# Nanobody variants against a helix-turn-helix DNA-binding domain protein

The target was a helix-turn-helix DNA-binding domain protein from unclassified Caudoviricetes, and the sequence used may be a single domain of it.

Target sequence: MRPGEIVGEQIAEEGFRIRVLPPRPGARPITLSVGPAPRRHQPPRRRLRPNARTLYWVVAGELSEDRDESEHISRHYDFGIAIRSALRRANKLAAEPRRRKGKS

Starting nanobody: QVQLVESGGGLVQPGGSLRLSCAASGFTFREGFMNWVRQPPGKGLEWVSGIGGSGHGTTYADSVEGRFTIIRDNDKKMVYLQMTSLKTEDTAVYYCARYNISGGTITFAHEGQGTQVTVSS

The target site combined strand residues (including Gln10, Ala12 and Phe16), a helical face (Phe79, Ile83, Arg84, Leu87 and Asn91) and loop residues such as Glu14, Ala52 and Asp78. Numbering is sequential along each chain and follows no antibody scheme. All structures and effects on binding described here came from computation, not from experiment.

## The nanobody loops over the target's strands and helix

The first variant changed binder phenylalanine 33 to glutamine, histidine 56 to threonine and glycine 104 to asparagine. It ranked far lower than the starting design. Phe33 had rested against target Phe79, His56 had grazed target Arg45 and Thr54, and the Gly104 backbone had hydrogen-bonded to target Asn91. The variant could not be placed reliably, so loss of the aromatic pairing is only one possible cause.

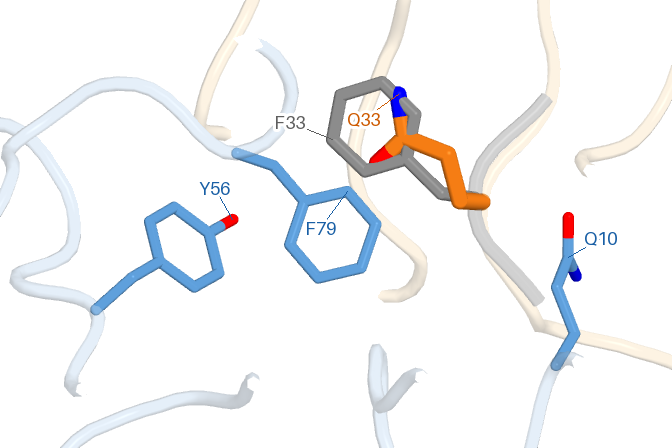
Phenylalanine 33 to glutamine, overlaid on the earlier pose, with the old side chain gray, the new one orange and target Gln10, Tyr56 and Phe79 blue. Each close-up shows one of several predicted models, with close polar atoms joined by dashes; the text goes by what most predictions agree on, which may be fewer bonds.

With asparagine 100 and glycine 104 both changed to tryptophan, the modelled interface deteriorated sharply. Binder Asn100 had only brushed target Gly8 and Phe16, while Gly104 had met the helix through its backbone. Two bulky rings may have been hard to accommodate, but there was no dependable structure to check.

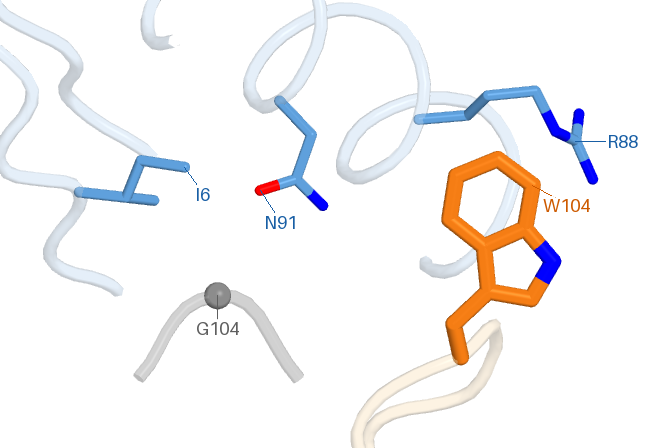
Glycine 104 to tryptophan, overlaid on the earlier pose beside target Ile6, Arg88 and Asn91.

Changing glutamate 31 to aspartate, glycine 32 to methionine and arginine 98 to serine was strongly disfavored by the calculation. Binder Glu31 had lain against target Ala12 and shared a backbone hydrogen bond with target Glu14. Binder Arg98 and, faintly, Gly32 had touched target Gln10. Shorter side chains at 31 and 98 may have given up packing, though the new geometry was uncertain.

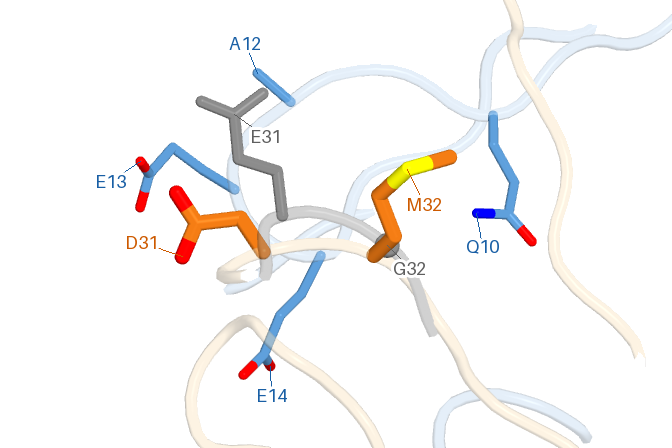
Glutamate 31 to aspartate and glycine 32 to methionine, overlaid on the earlier pose near target Gln10, Ala12, Glu13 and Glu14.

A variant pairing threonine 59 to asparagine with glycine 104 to tyrosine came out behind the starting design in the prediction. Binder Thr59 had sat against target Asp78, and Gly104 had bonded to target Asn91. Neither replacement could be located with confidence, so the contacts did not explain the decline.

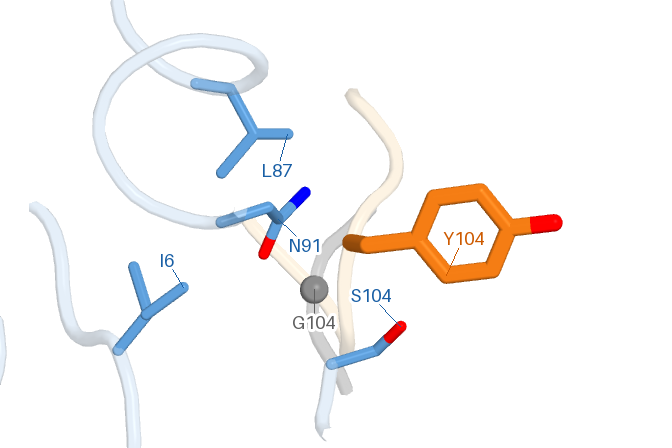
Binder glycine 104 to tyrosine, with Ile6, Leu87, Asn91 and Ser104 of the target.

The single substitution of tyrosine 99 to arginine made the modelled interaction much weaker. Binder Tyr99 had nestled among target Phe16, Phe79 and Ile83, with its backbone hydrogen-bonded to target Gln10. No trustworthy pose emerged, but a flexible, charged side chain is probably a poor replacement for a ring in this hydrophobic patch between strand and helix.

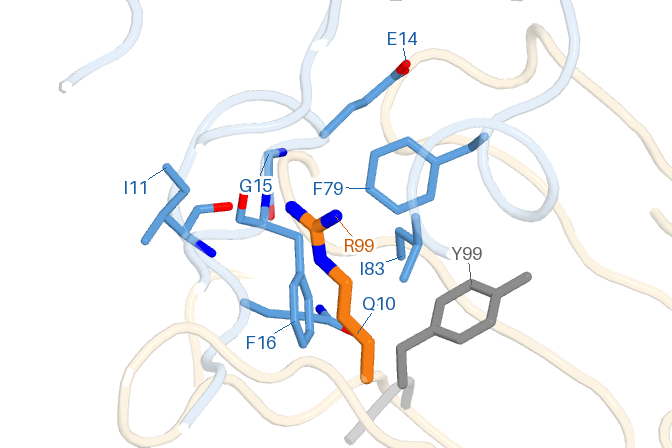
Tyrosine 99 to arginine, overlaid on the earlier pose among target Gln10, Phe16, Phe79 and Ile83.

When glutamate 31 went to lysine and glycine 32 to tyrosine, the modelled interface improved. Binder Lys31 kept the contact with target Ala12 and the backbone bond to target Glu14. Tyr32 lay against target Gln10, which glycine had hardly reached, and binder Gly57 gained a backbone hydrogen bond with target Ala52. The ring's added surface and a positive charge near the target's Glu13 and Glu14 could both have helped. The pair was carried forward in the best design so far.

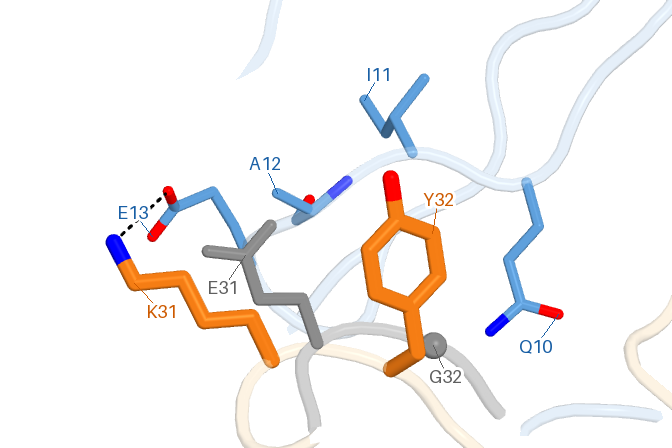
Glutamate 31 to lysine and glycine 32 to tyrosine, beside target Gln10, Ile11, Ala12 and Glu13.

## The helical face at target Ile83 and Arg84

Changing binder isoleucine 106 to leucine came out ahead in the prediction, and this substitution was also kept. Both side chains leaned on target Ile83 and Arg84, so the contacts alone did not account for the gain. Leucine branches farther from the backbone and may fit this surface more comfortably.

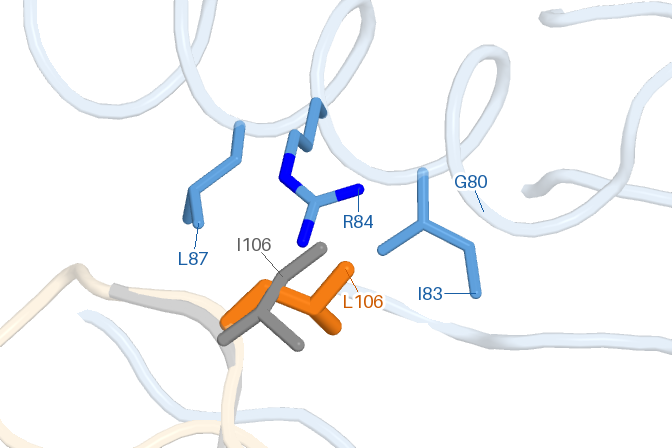
Isoleucine 106 to leucine, facing target Gly80, Ile83, Arg84 and Leu87.

Taking leucine 106 to glycine ranked far lower than the best design so far. Glycine has no side chain to cover target Ile83 and Arg84, and the variant had no reliable placement. Lost nonpolar packing is the likely reason, perhaps compounded by a more flexible loop.

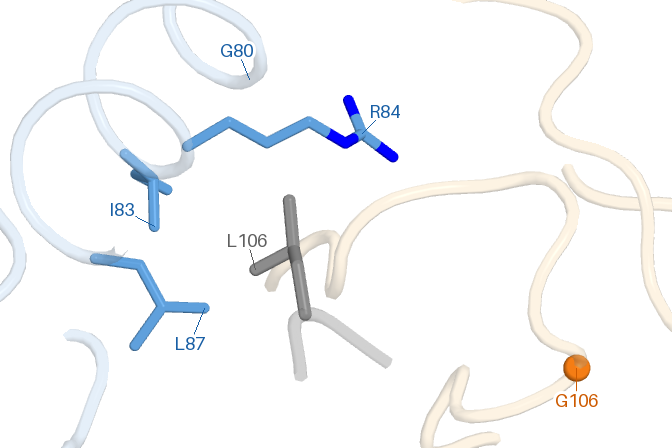
Leucine 106 to glycine, overlaid on the earlier pose against target Gly80, Ile83, Arg84 and Leu87.

Glycine 52 to lysine, asparagine 100 to phenylalanine and leucine 106 to glutamine together left the modelled interaction much weaker. Binder Gly52 had skimmed target Glu14 and Tyr56, and Asn100 had been similarly peripheral. A polar amide in place of the leucine against target Ile83 could have been costly, as could crowding at binder position 52, but the pose was too uncertain to tell.

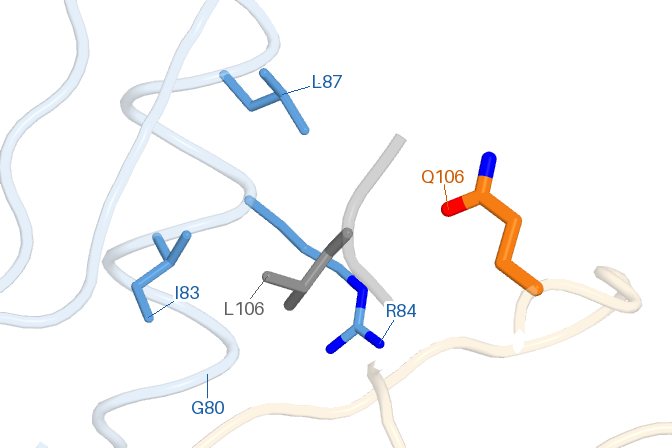
Leucine 106 to glutamine, overlaid on the earlier pose near target Gly80, Ile83, Arg84 and Leu87.

## Target Phe79 and the loops around Glu14 and Ala52

Another variant changed phenylalanine 33 to tyrosine, histidine 56 to arginine and asparagine 100 to glutamine. It ranked about level with the best design so far and was not kept. Binder Tyr33 retained the backbone bond to target Gln10 and the contact with Phe79, but lost that with target Tyr56. Binder His56 had by now settled against target Arg45 and Ala52, whereas arginine only grazed target Ala52 and Thr54. Binder position 100 remained marginal.

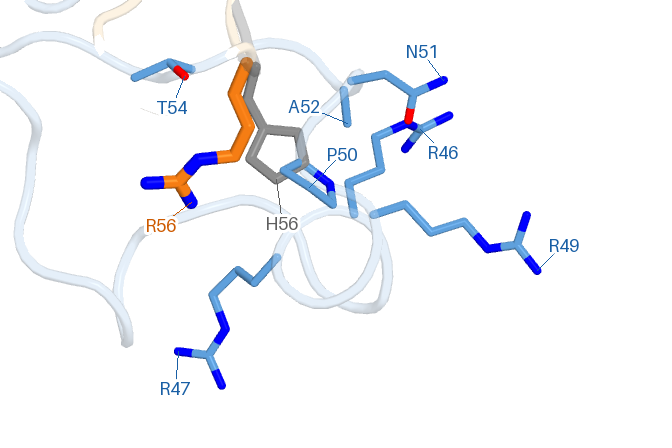
Binder histidine 56 to arginine, near target Arg49, Pro50, Asn51, Ala52 and Thr54.

Glycine 52 to asparagine, combined with histidine 56 to leucine, was disfavored by the calculation. Binder Asn52 gained packing and a hydrogen bond with target Glu14, but Leu56 lost target Arg45 and scarcely reached Ala52. Backbone bonds also disappeared between binder Lys31 and target Glu13, and between binder Gly57 and target Ala52. The new side-chain bond may have come at the price of shifting the neighboring loops.

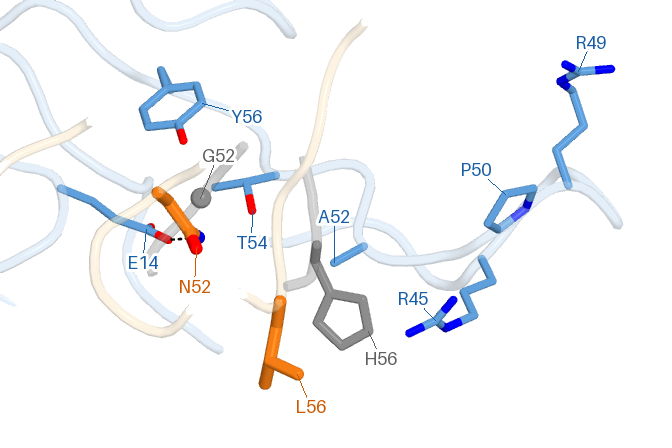
Binder histidine 56 to leucine and glycine 52 to asparagine, with target Glu14, Arg45, Ala52, Thr54 and Tyr56.

Phenylalanine 33 to tyrosine with glycine 104 to asparagine left the modelled interface about as good as before, and neither was retained. Binder Tyr33 preserved the contacts with target Gln10, Tyr56 and Phe79. Asn104 kept the backbone bond to target Asn91 and added packing against it and Ile6, while binder Lys31 picked up target Glu13. The extra contacts brought no clear advantage, but the result suggests that Asn104 was not the main problem in the first variant.

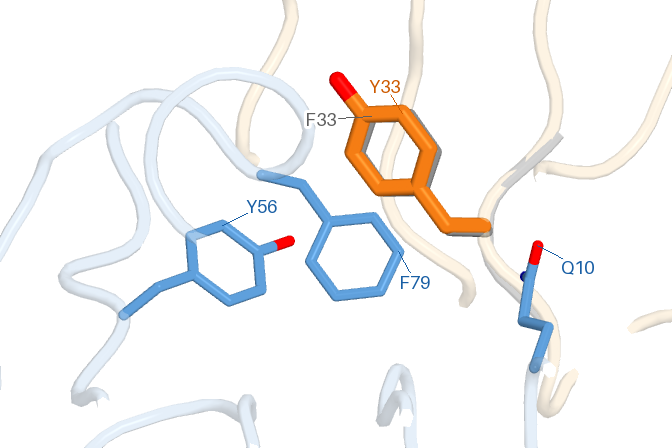
Phenylalanine 33 to tyrosine, beside target Gln10, Tyr56 and Phe79.

After phenylalanine 33 was changed to serine, serine 54 to tyrosine and tyrosine 99 to aspartate, the modelled interface deteriorated severely. Both original rings had pressed on target Phe79, and the binder's Ser54 backbone had bonded to target Glu14. No credible pose remained. Removing those rings and putting a carboxylate by the hydrophobic patch probably hurt, although the effect of Tyr54 could not be separated.

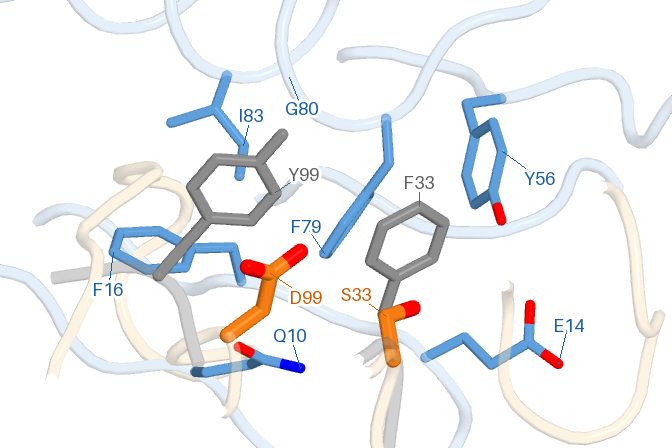
Tyrosine 99 to aspartate and phenylalanine 33 to serine, overlaid on the earlier pose with target Gln10, Phe16, Tyr56, Phe79 and Ile83.

On its own, glycine 55 to valine made the modelled interaction weaker. Glycine had lightly touched target Pro50, and valine instead brushed target Glu14. Binder His56 lost its packing against target Arg45 and Ala52, and binder Gly57 lost its backbone bond to Ala52. Glycine may permit a turn that a branched residue cannot easily adopt.

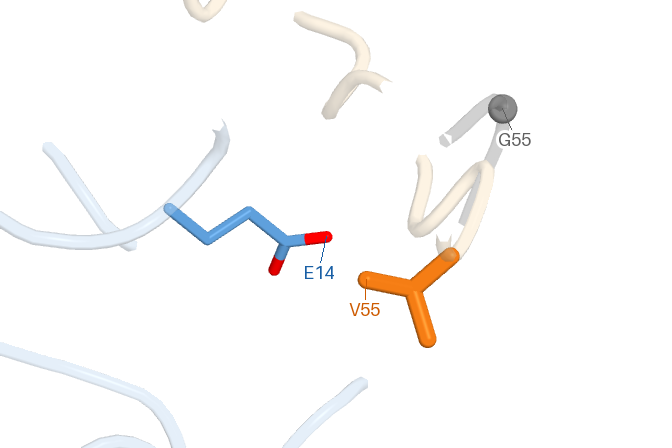
Glycine 55 to valine near target Glu14, with the old binder overlaid on the new pose.

The combination of phenylalanine 33 to proline and glycine 104 to leucine fell far behind in the prediction. Binder Phe33 had contacted target Tyr56 and Phe79 and bonded through its backbone to Gln10, while Gly104 had bonded to target Asn91. Proline lacks both an aromatic ring and a backbone amide hydrogen, which may explain the drop. The pose was unreliable, however, and leucine may have contributed.

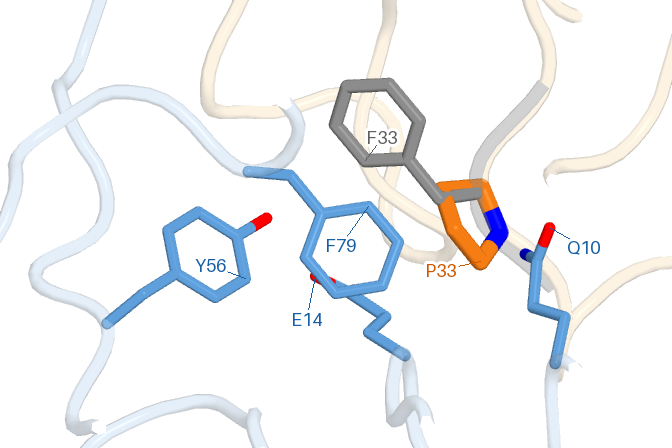
Phenylalanine 33 to proline, overlaid on the earlier pose beside target Gln10, Glu14, Tyr56 and Phe79.

Changing phenylalanine 33 to tyrosine, histidine 56 to leucine and arginine 98 to methionine was favored by the calculation, and all three were kept. Binder Tyr33 held on to target Gln10 and Phe79 but not Tyr56. Leu56 traded histidine's packing for glancing contacts with target Arg45, Leu48, Ala52 and Thr54. Met98 lay against target Gln10 as arginine had, and binder Tyr99 now packed there too. Tyr33 and Leu56 had each appeared in variants that made no gain, which hints at a role for the uncharged Met98, but no variant isolated it.

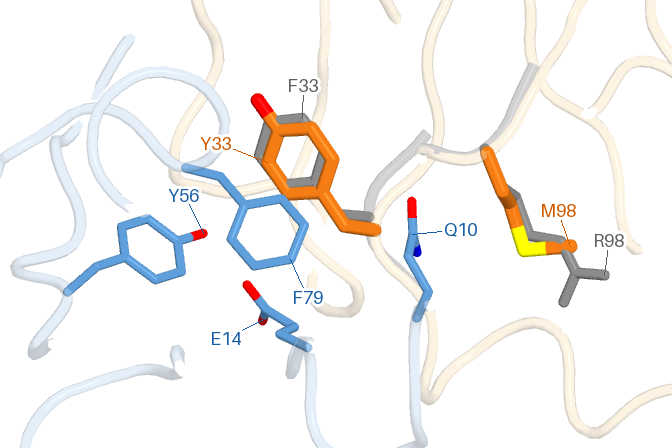
Phenylalanine 33 to tyrosine and arginine 98 to methionine, with target Gln10, Glu14, Tyr56 and Phe79.

## The whole interface

The best design overall carried Lys31, Tyr32, Tyr33, Leu56, Met98 and Leu106. It ranked far higher than the starting design, and its interface was predicted with confidence.

Final nanobody: QVQLVESGGGLVQPGGSLRLSCAASGFTFRKYYMNWVRQPPGKGLEWVSGIGGSGLGTTYADSVEGRFTIIRDNDKKMVYLQMTSLKTEDTAVYYCAMYNISGGTLTFAHEGQGTQVTVSS

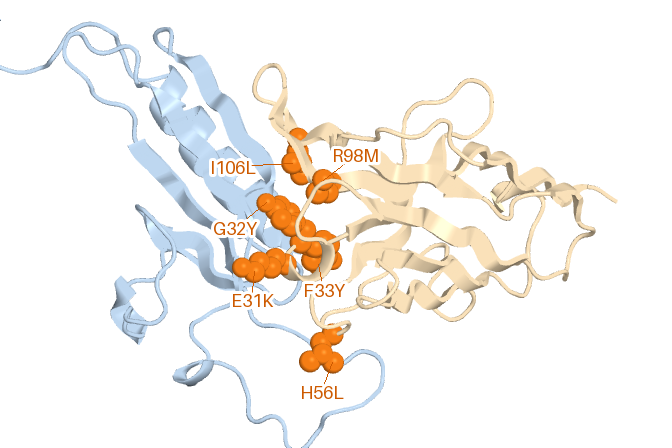
The final complex, with the target pale blue, the binder pale orange and side chains that differ from the start as orange spheres.

The predictions favored a binder that covered the hydrophobic surface between the target's strands and helix. Aromatic rings at binder positions 33 and 99 met target Phe79, with Tyr99 also reaching target Phe16 and Ile83. Phenylalanine or tyrosine served at 33, and leucine was preferred to isoleucine at 106. Binder Ile101, which was never varied, lay against target Ile6, Phe16, Ile18 and Leu87 and paired its backbone with target Gly8.

Around that core, the favored design set Tyr32 and Met98 against target Gln10, and Lys31 formed a salt bridge with target Glu13. Backbone hydrogen bonds tied binder Lys31 and Gly53 to target Glu14, and binder Gly57 to target Ala52.

The calculation disfavored arginine at binder position 99, glycine at 106 and valine at 55 as single substitutions. On the less direct evidence of combined substitutions, it also argued against aspartate at 99, glutamine at 106, a nonaromatic residue at 33, replacing Gly52, and large hydrophobic or aromatic side chains at 104.